The target's only histidine, on a loop just past an exposed β-strand, is the most distinctive residue of this site. The target is a thioredoxin family protein from Microbacteriaceae, and the binder is a nanobody, numbered sequentially along its chain. All structures and binding changes here are computed, and none is measured in the lab.

Target: MKLLFFASSFCEPCIQTRAVLDQASTLVPALTIAELDAVSHEAEAERAGIRSTPTVIVLDQDDAEVFRAEGVPTLNQVLVALAKAV

Starting nanobody: QVQLVESGGGLVQPGGSLRLSCAASGFTLDDTFVAWFRQAPGKEREGVSWLLGGKRFATYVDSVKDRFTISRHNANNTVYLQMNMLKPEDTAIYYCAANKGWIIITDEKDYEYWGQGTQVTVSS

Co-folded model of the target and the binder:
């Protein structure tokens, strides 16, 4: 299962989100995370509909979006989304 | 024996097209992030394209945007880079790279698996 993490510099909520994702990664070894700076990748962020950072997107096996959080997600929200992506 | 093998490089005239292939063996490209990097003579290696989650999440460096298309064909465990409207400045060795786990997409050190590269030369 894949997770996209859009972050930016000088973003305290992004630090909190990174901590949540680190916990999820430990609990779910098959989790693959791609981290992108939304400012450096502005065109990509726009195509993905990113309006703020942090934004977390979970993709299933067919690369369909099954979860999106704007702001800091809870660990439980992430784990539930990963279960849906299986 | 995990391996990525690039193919499809060659010599082409400006304005021409090439399709690069990156075939994986020893693992599946499912649940991986795949990227193409290139290194021109005398330059640092740079990211070119990233396949993060199908077409909607395909990403490109500005200099190849609208000319290059990255795609994955799971049936043959292969990622492709379609290169159109090629220019002399596209001349480089092209590498595919893949990772499981957490990556910062532009950071080469985060990619665990690399091919040996395929040469693309754009010249009259």
């Amino acid at each position: 299962m894949k997770l996209l993490f859009f972050a930016s510099s000088f973003c305290e909520p992004c630090i909190q989100t990174r901590a949540v994702l680190d916990q999820a990664s430990t609990l779910v070894p098959a989790l693959t995370i791609a981290e992108l700076d939304a400012v450096s990748h502005e065109a990509e962020a726009e195509r993905a509909g990113i309006r703020s950072t942090p934004t977390v997107i979970v993709l299933d096996q067919d690369d369909a979006e099954v979860f999106r959080a704007e702001g800091v997600p809870t660990l439980n929200q992430v784990l539930v989304a990963l279960a849906k992506a299986v | 024996q995990v391996q990525l093998v690039e193919s499809g490089g060659g010599l082409v005239q400006p304005g021409g097209s090439l399709r690069l292939s990156c075939a994986a063996s020893g693992f599946t490209l499912d649940d991986t992030f795949v990227a193409w990097f290139r290194q021109a003579p005398g330059k640092e290696r740079e990211g070119v394209s990233w396949l993060l989650g199908g077409k909607r999440f395909a990403t490109y460096v500005d200099s190849v945007k609208d000319r290059f298309t990255i795609s994955r064909h799971n049936a043959n465990n292969t990622v492709y880079l379609q290169m159109n409207m090629l220019k002399p400045e596209d001349t480089a060795i092209y590498y595919c790279a893949a990772n499981k786990g957490w990556i910062i997409i532009t950071d080469e050190k985060d990619y665990e698996y690399w091919g040996q590269g395929t040469q693309v030369t754009v010249s009259s």

In the starting model, CDR3 pairs backbone to backbone with the target strand from Ile33 to Glu35, and its Ile105 reaches that histidine, His41. CDR1 lies by the target's N-terminus, while CDR2 covers target Leu4, Leu36 and Leu59.

## Mutant 1: N99H/W102L

This CDR3 pair is predicted to destabilize the complex severely, and no reliable pose emerges. Binder Asn99 only grazes the target, but Trp102 packs against target Phe5, Arg18, Leu21, Asp22 and Ile33 and hydrogen-bonds to Glu35. Leucine is smaller and cannot make that bond, which may explain the loss.

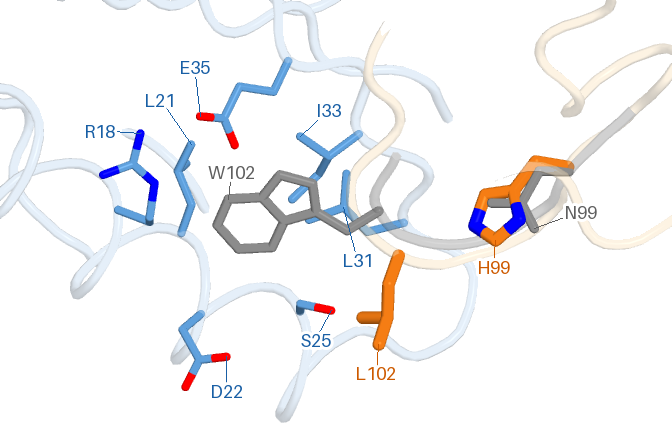
W102L/N99H overlaid on the earlier pose near target Arg18, Leu21, Ile33 and Glu35, with old side chains gray, new ones orange and target residues blue. Here and below, any dashes link polar atoms that lie close in one sampled model; a bond that most other predictions lack is treated as absent in the text.

## Mutant 2: D30S/G54S/T106D

These changes are predicted to be highly beneficial and become the best design so far. In CDR3, Asp106 packs against and hydrogen-bonds to target His41, which threonine hardly reached, and binder Trp50 joins it there. Ser30 in CDR1 gains a backbone hydrogen bond to target Lys2, while position 54 in CDR2 loses one to target Asp63. A carboxylate suits histidine, though the credit cannot be divided.

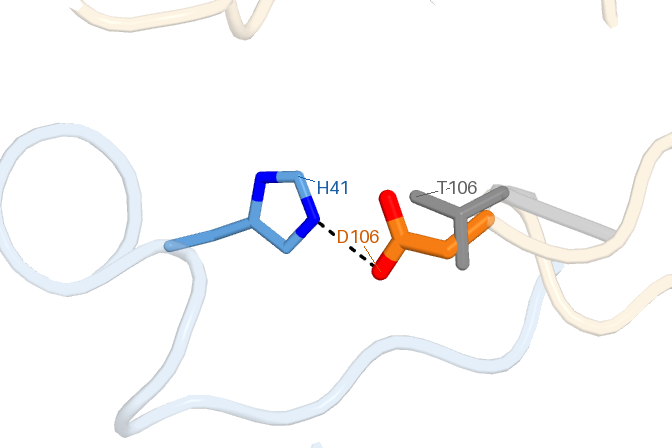
T106D beside target His41.

## Mutant 3: S30W/I105H

The pair is expected to hurt badly, leaving no trustworthy pose. Binder Ile105 packs against target Ala34, Leu36 and His41, a largely nonpolar spot that may suit histidine poorly. Tryptophan also adds considerable bulk near target Lys2.

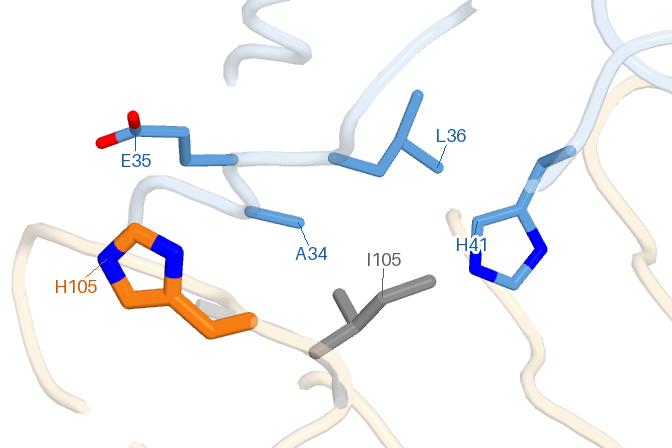
I105H overlaid on the earlier pose near target Ala34, Glu35, Leu36 and His41.

## Mutant 4: T32Q/I103E/D106N

This mutant is predicted to be strongly deleterious, and its placement is uncertain. Binder Ile103 pairs with the backbone of target Ile33 and Glu35, so glutamate there could put like charges together. Asn106 removes the charge beside target His41, while binder Thr32 has little contact to lose.

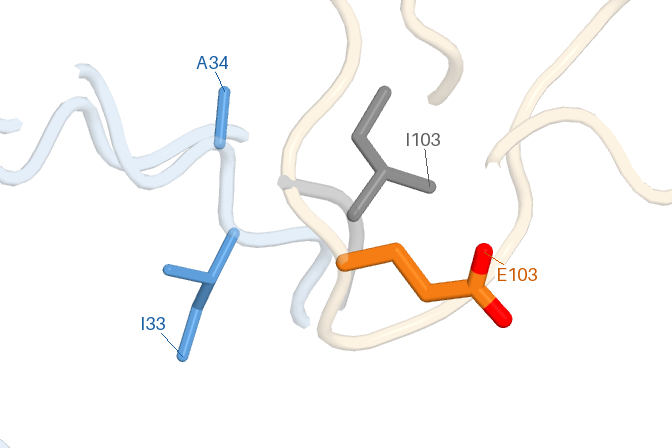
I103E near target Ile33 and Ala34.

## Mutant 5: W102D/I104Y

These changes are predicted to destabilize the complex greatly. Binder Asp102 hydrogen-bonds to target Ser25 and the Ile33 backbone but gives up most of tryptophan's packing, probably a poor trade. Tyr104 rests on target Glu35 just as isoleucine does.

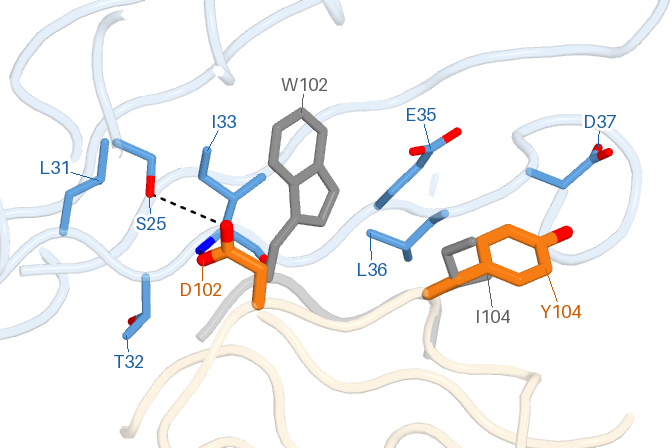
W102D/I104Y near target Ser25, Ile33 and Glu35.

## Mutant 6: L52V/T59Y/W102Y

This combination is expected to hurt. In CDR2, the shorter Val52 keeps target Leu4 but loses Leu36, and Tyr59 replaces a hydrogen bond to target His41 with packing. Binder Tyr102 still bonds to target Glu35 but leaves the helix carrying Arg18 and Leu21. Any of these losses could contribute.

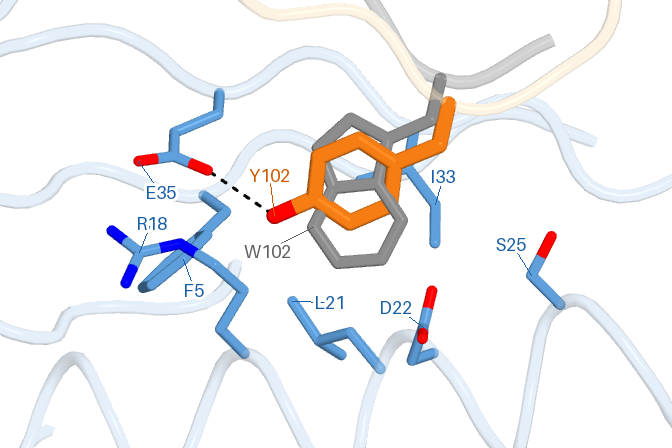
W102Y near target Arg18, Leu21, Ile33 and Glu35.

## Mutant 7: D31T/L52F/G53L

The prediction for this trio is strongly deleterious. Binder Thr31 keeps the backbone bond to target Thr32, but Phe52 loses target Leu36. Leu53 now packs against target Leu4 and Leu59, and binder Phe57 leaves both, suggesting that the added bulk displaces an existing anchor.

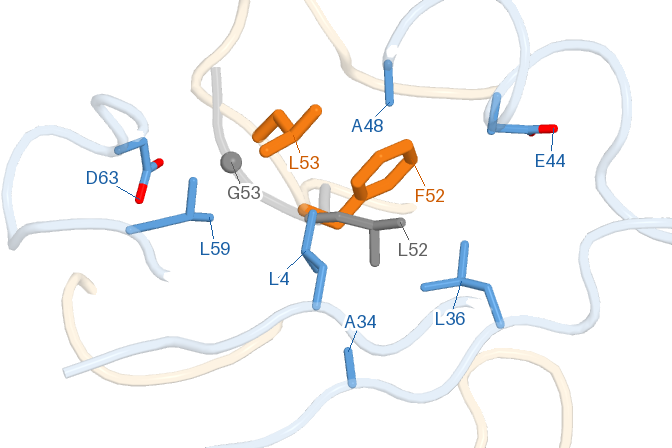
L52F/G53L near target Leu4, Leu36 and Leu59.

## Mutant 8: S54E/G101L

The pair is predicted to destabilize the complex. Binder Glu54 gains contacts with target Lys2, Gln61 and Asp63, and Leu101 preserves the backbone bond to target Ile33. Other bonds form nearby, but binder Arg72 loses its salt bridge to target Asp63 and Phe33 leaves target Leu4. These mixed shifts do not clearly explain the result.

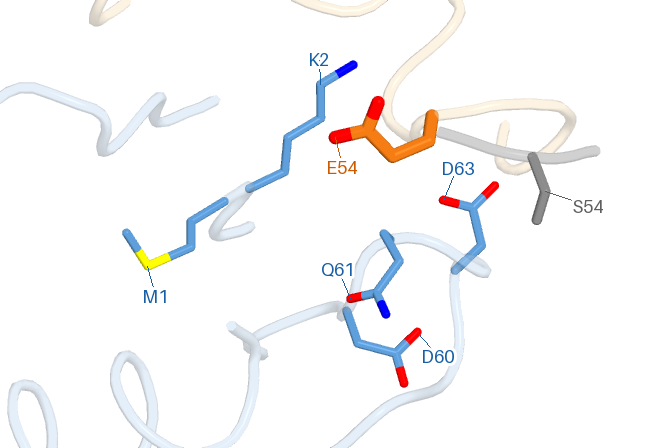
S54E near target Lys2, Gln61 and Asp63, with the old binder overlaid on the new pose.

## Mutant 9: K100R/W102Y

These changes are expected to help, and they join the best design so far. This time binder Tyr102 packs against target Arg18 and Leu21 as well as Ile33, with its hydrogen bond to Glu35 intact. Arg100 loses a backbone bond to target Thr32. The contacts do not account for the gain, but tyrosine appears compatible with this pocket.

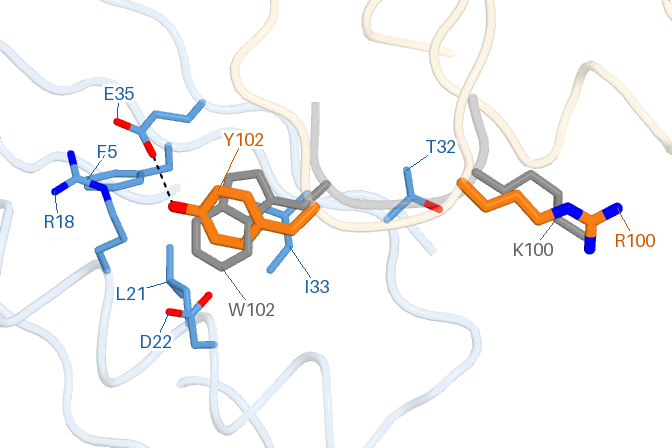
W102Y/K100R near target Arg18, Leu21, Thr32, Ile33 and Glu35.

## Mutant 10: W50K/L52H/Y102F

This mutant is predicted to destabilize the complex sharply. Binder Lys50 loses tryptophan's contact with target His41, and His52 puts a polar ring against target Leu36. Phe102 packs broadly but lacks the hydroxyl that bonds to target Glu35. Each is a plausible cost.

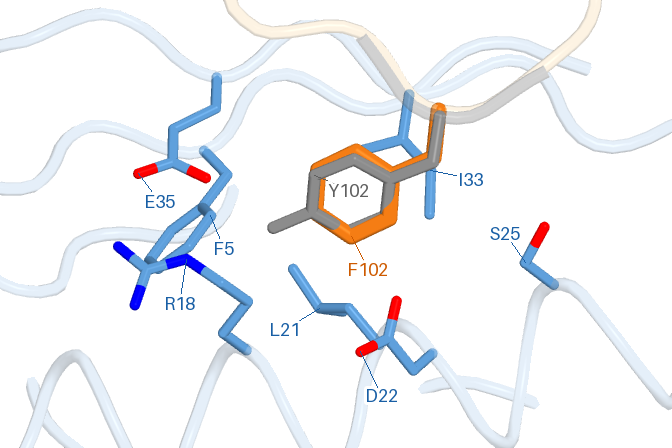
Y102F near target Phe5, Arg18, Leu21 and Glu35.

## Mutant 11: K55H/G101V/I105N

The trio is expected to hurt considerably. Binder Asn105 hydrogen-bonds to target His41 but loses Ala34 and the backbone pairing with Glu35, perhaps loosening the strand. His55 drops a backbone bond to target Asp63. Val101 stays paired with target Ile33, although neighboring Tyr102 leaves target Arg18.

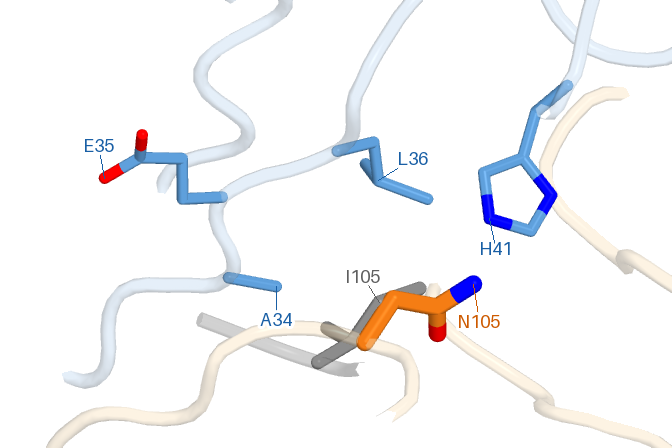
I105N near target Ala34, Glu35, Leu36 and His41.

## Mutant 12: S54N/R56F/I105R

These changes are predicted to be highly deleterious. Binder Arg105 retains only target His41, losing Ala34, Leu36 and the Glu35 backbone bond, which again suggests a nonpolar position. In CDR2, Asn54 keeps its bond to target Asp63 but not Gln61, and Phe56 gains a backbone bond to target Arg47.

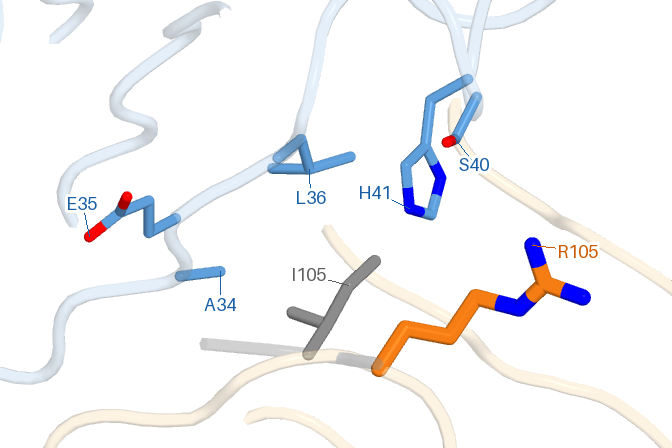
I105R near target Ala34, Leu36 and His41.

## Mutant 13: S54F/G101A

This pair is expected to hurt. Binder Phe54 trades hydrogen bonds to target Gln61 and Asp63 for packing that includes Leu4, Ile57 and Leu59. Binder Phe57 loses target Leu59, so the two rings may compete for one patch. Ala101 keeps the backbone pairing.

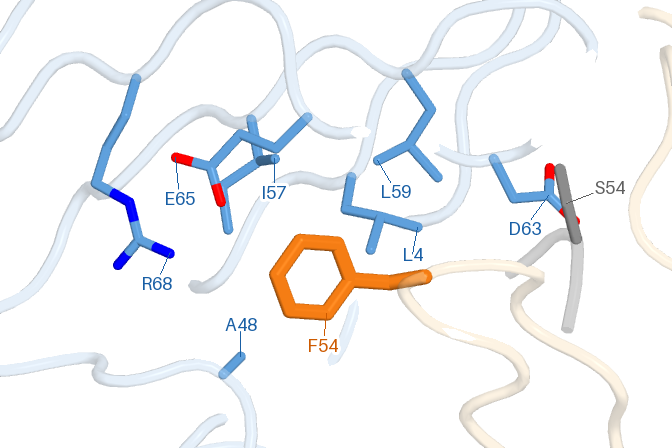
S54F near target Leu4, Ile57 and Leu59, with the old binder overlaid on the new pose.

## Mutant 14: S30G/S54T

The predicted effect is neutral, and the changes are not kept. Binder Gly30 retains the bond to target Lys2, as befits a backbone contact. Thr54 holds target Asp63 and loses the Gln61 bond at little apparent cost.

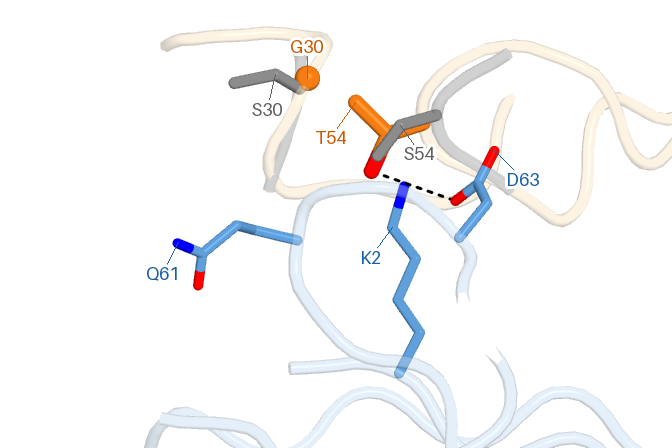
S54T/S30G near target Lys2, Gln61 and Asp63.

## Mutant 15: D31W/Y102D

The pair is predicted to destabilize the complex heavily, with no dependable pose. Aspartate removes the binder's ring from target Leu21 and Ile33 and could bring negative charge close to Glu35. Binder Trp31 may also crowd the backbone contact with target Thr32.

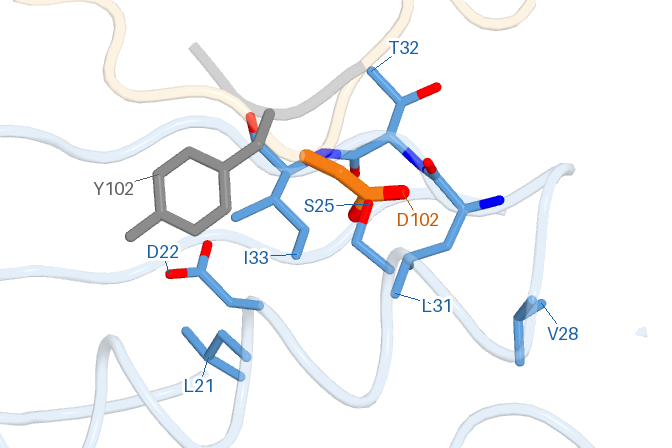
Y102D overlaid on the earlier pose near target Leu21, Asp22, Ser25 and Ile33.

## Mutant 16: F33I/S54N

This pair is predicted to be beneficial and is carried forward. In CDR1, Ile33 keeps target Lys2, Thr32 and Ala34 but lets go of target Ile33 and Leu4, and binder Leu52 picks up Leu4. Asn54 preserves serine's bonds to target Gln61 and Asp63. The smaller residue at 33 may let the loops settle better, though neither change is tested alone.

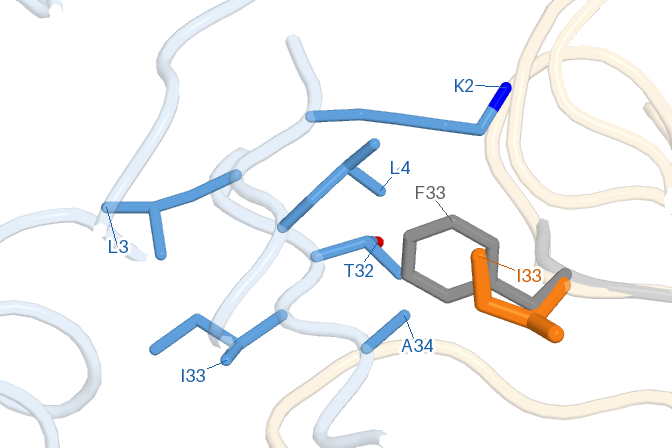
F33I near target Lys2, Leu4, Thr32 and Ala34.

## Mutant 17: G53D/G101I

Replacing these two glycines is expected to hurt substantially. Binder Asp53 sits against target Asp63, where repulsion may explain why Asn54, Arg56 and Phe57 lose contacts with that target loop. Ile101 keeps its backbone bond to target Ile33 but could strain CDR3.

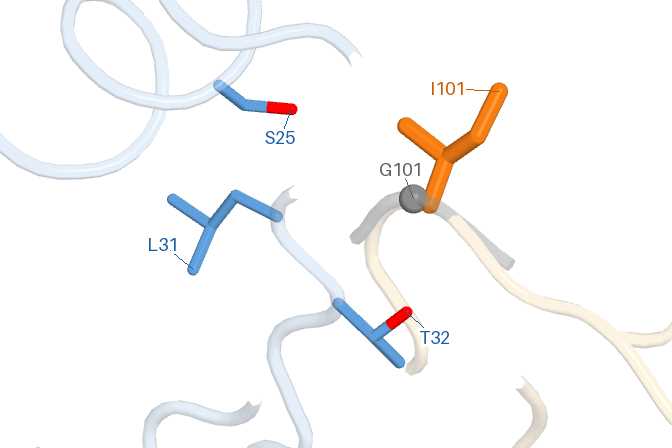
G101I near target Ser25, Leu31 and Thr32.

## Mutant 18: Y102I/I104P

These changes are predicted to be severely deleterious. Binder Ile102 touches target Asp22, Ser25 and Ile33 but loses Arg18, Leu21 and the Glu35 hydrogen bond. Pro104 all but leaves target Glu35, and proline generally fits poorly in a paired strand.

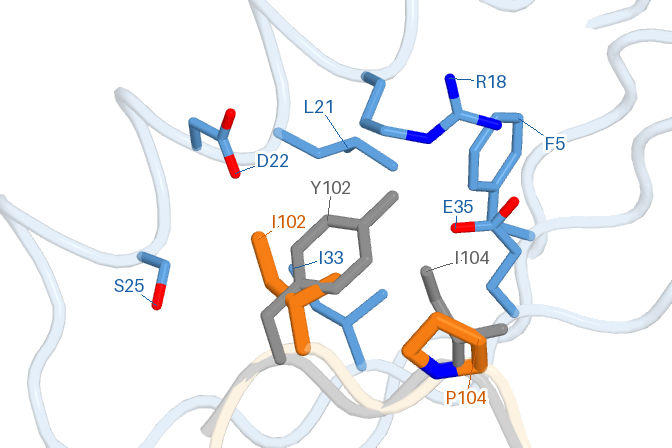
Y102I/I104P near target Arg18, Leu21, Ile33 and Glu35.

## What the target wants

The best design overall is mutant 16, which carries D30S/F33I/G54N/K100R/W102Y/T106D. It has a confidently modelled interface and is predicted to stabilize the complex far more than the starting nanobody does.

Final nanobody: QVQLVESGGGLVQPGGSLRLSCAASGFTLSDTIVAWFRQAPGKEREGVSWLLGNKRFATYVDSVKDRFTISRHNANNTVYLQMNMLKPEDTAIYYCAANRGYIIIDDEKDYEYWGQGTQVTVSS

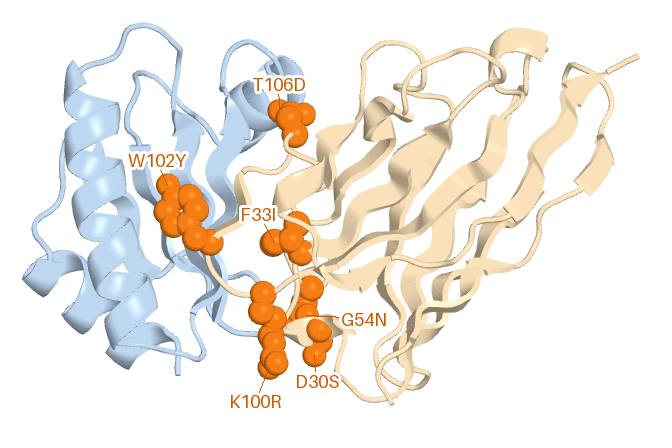
The final complex, with the target pale blue, the binder pale orange and side chains that differ from the start as orange spheres.

Since every mutant combines changes, preferences at single positions are inferences. The predictions favor a CDR3 that pairs with target Ile33 and Glu35 through binder positions 101, 103 and 105. They favor glycine at 101, isoleucine at 103 to 105, and tyrosine or tryptophan at 102, where a ring can cover target Arg18 and Leu21 while donating a hydrogen bond to Glu35.

Around target His41, the favored binder residues are Asp106, Thr59 and Trp50. Binder Leu52 and Phe57 cover the leucine patch, with isoleucine at 33 nearby. A compact polar residue at 54 suits the target's Gln61–Asp63 loop, and serine or glycine serves at 30.

The predictions argue against nonaromatic residues at 102, polar ones at 105, acid beside target Asp63, and extra bulk at 53 or 54 that competes with binder Phe57.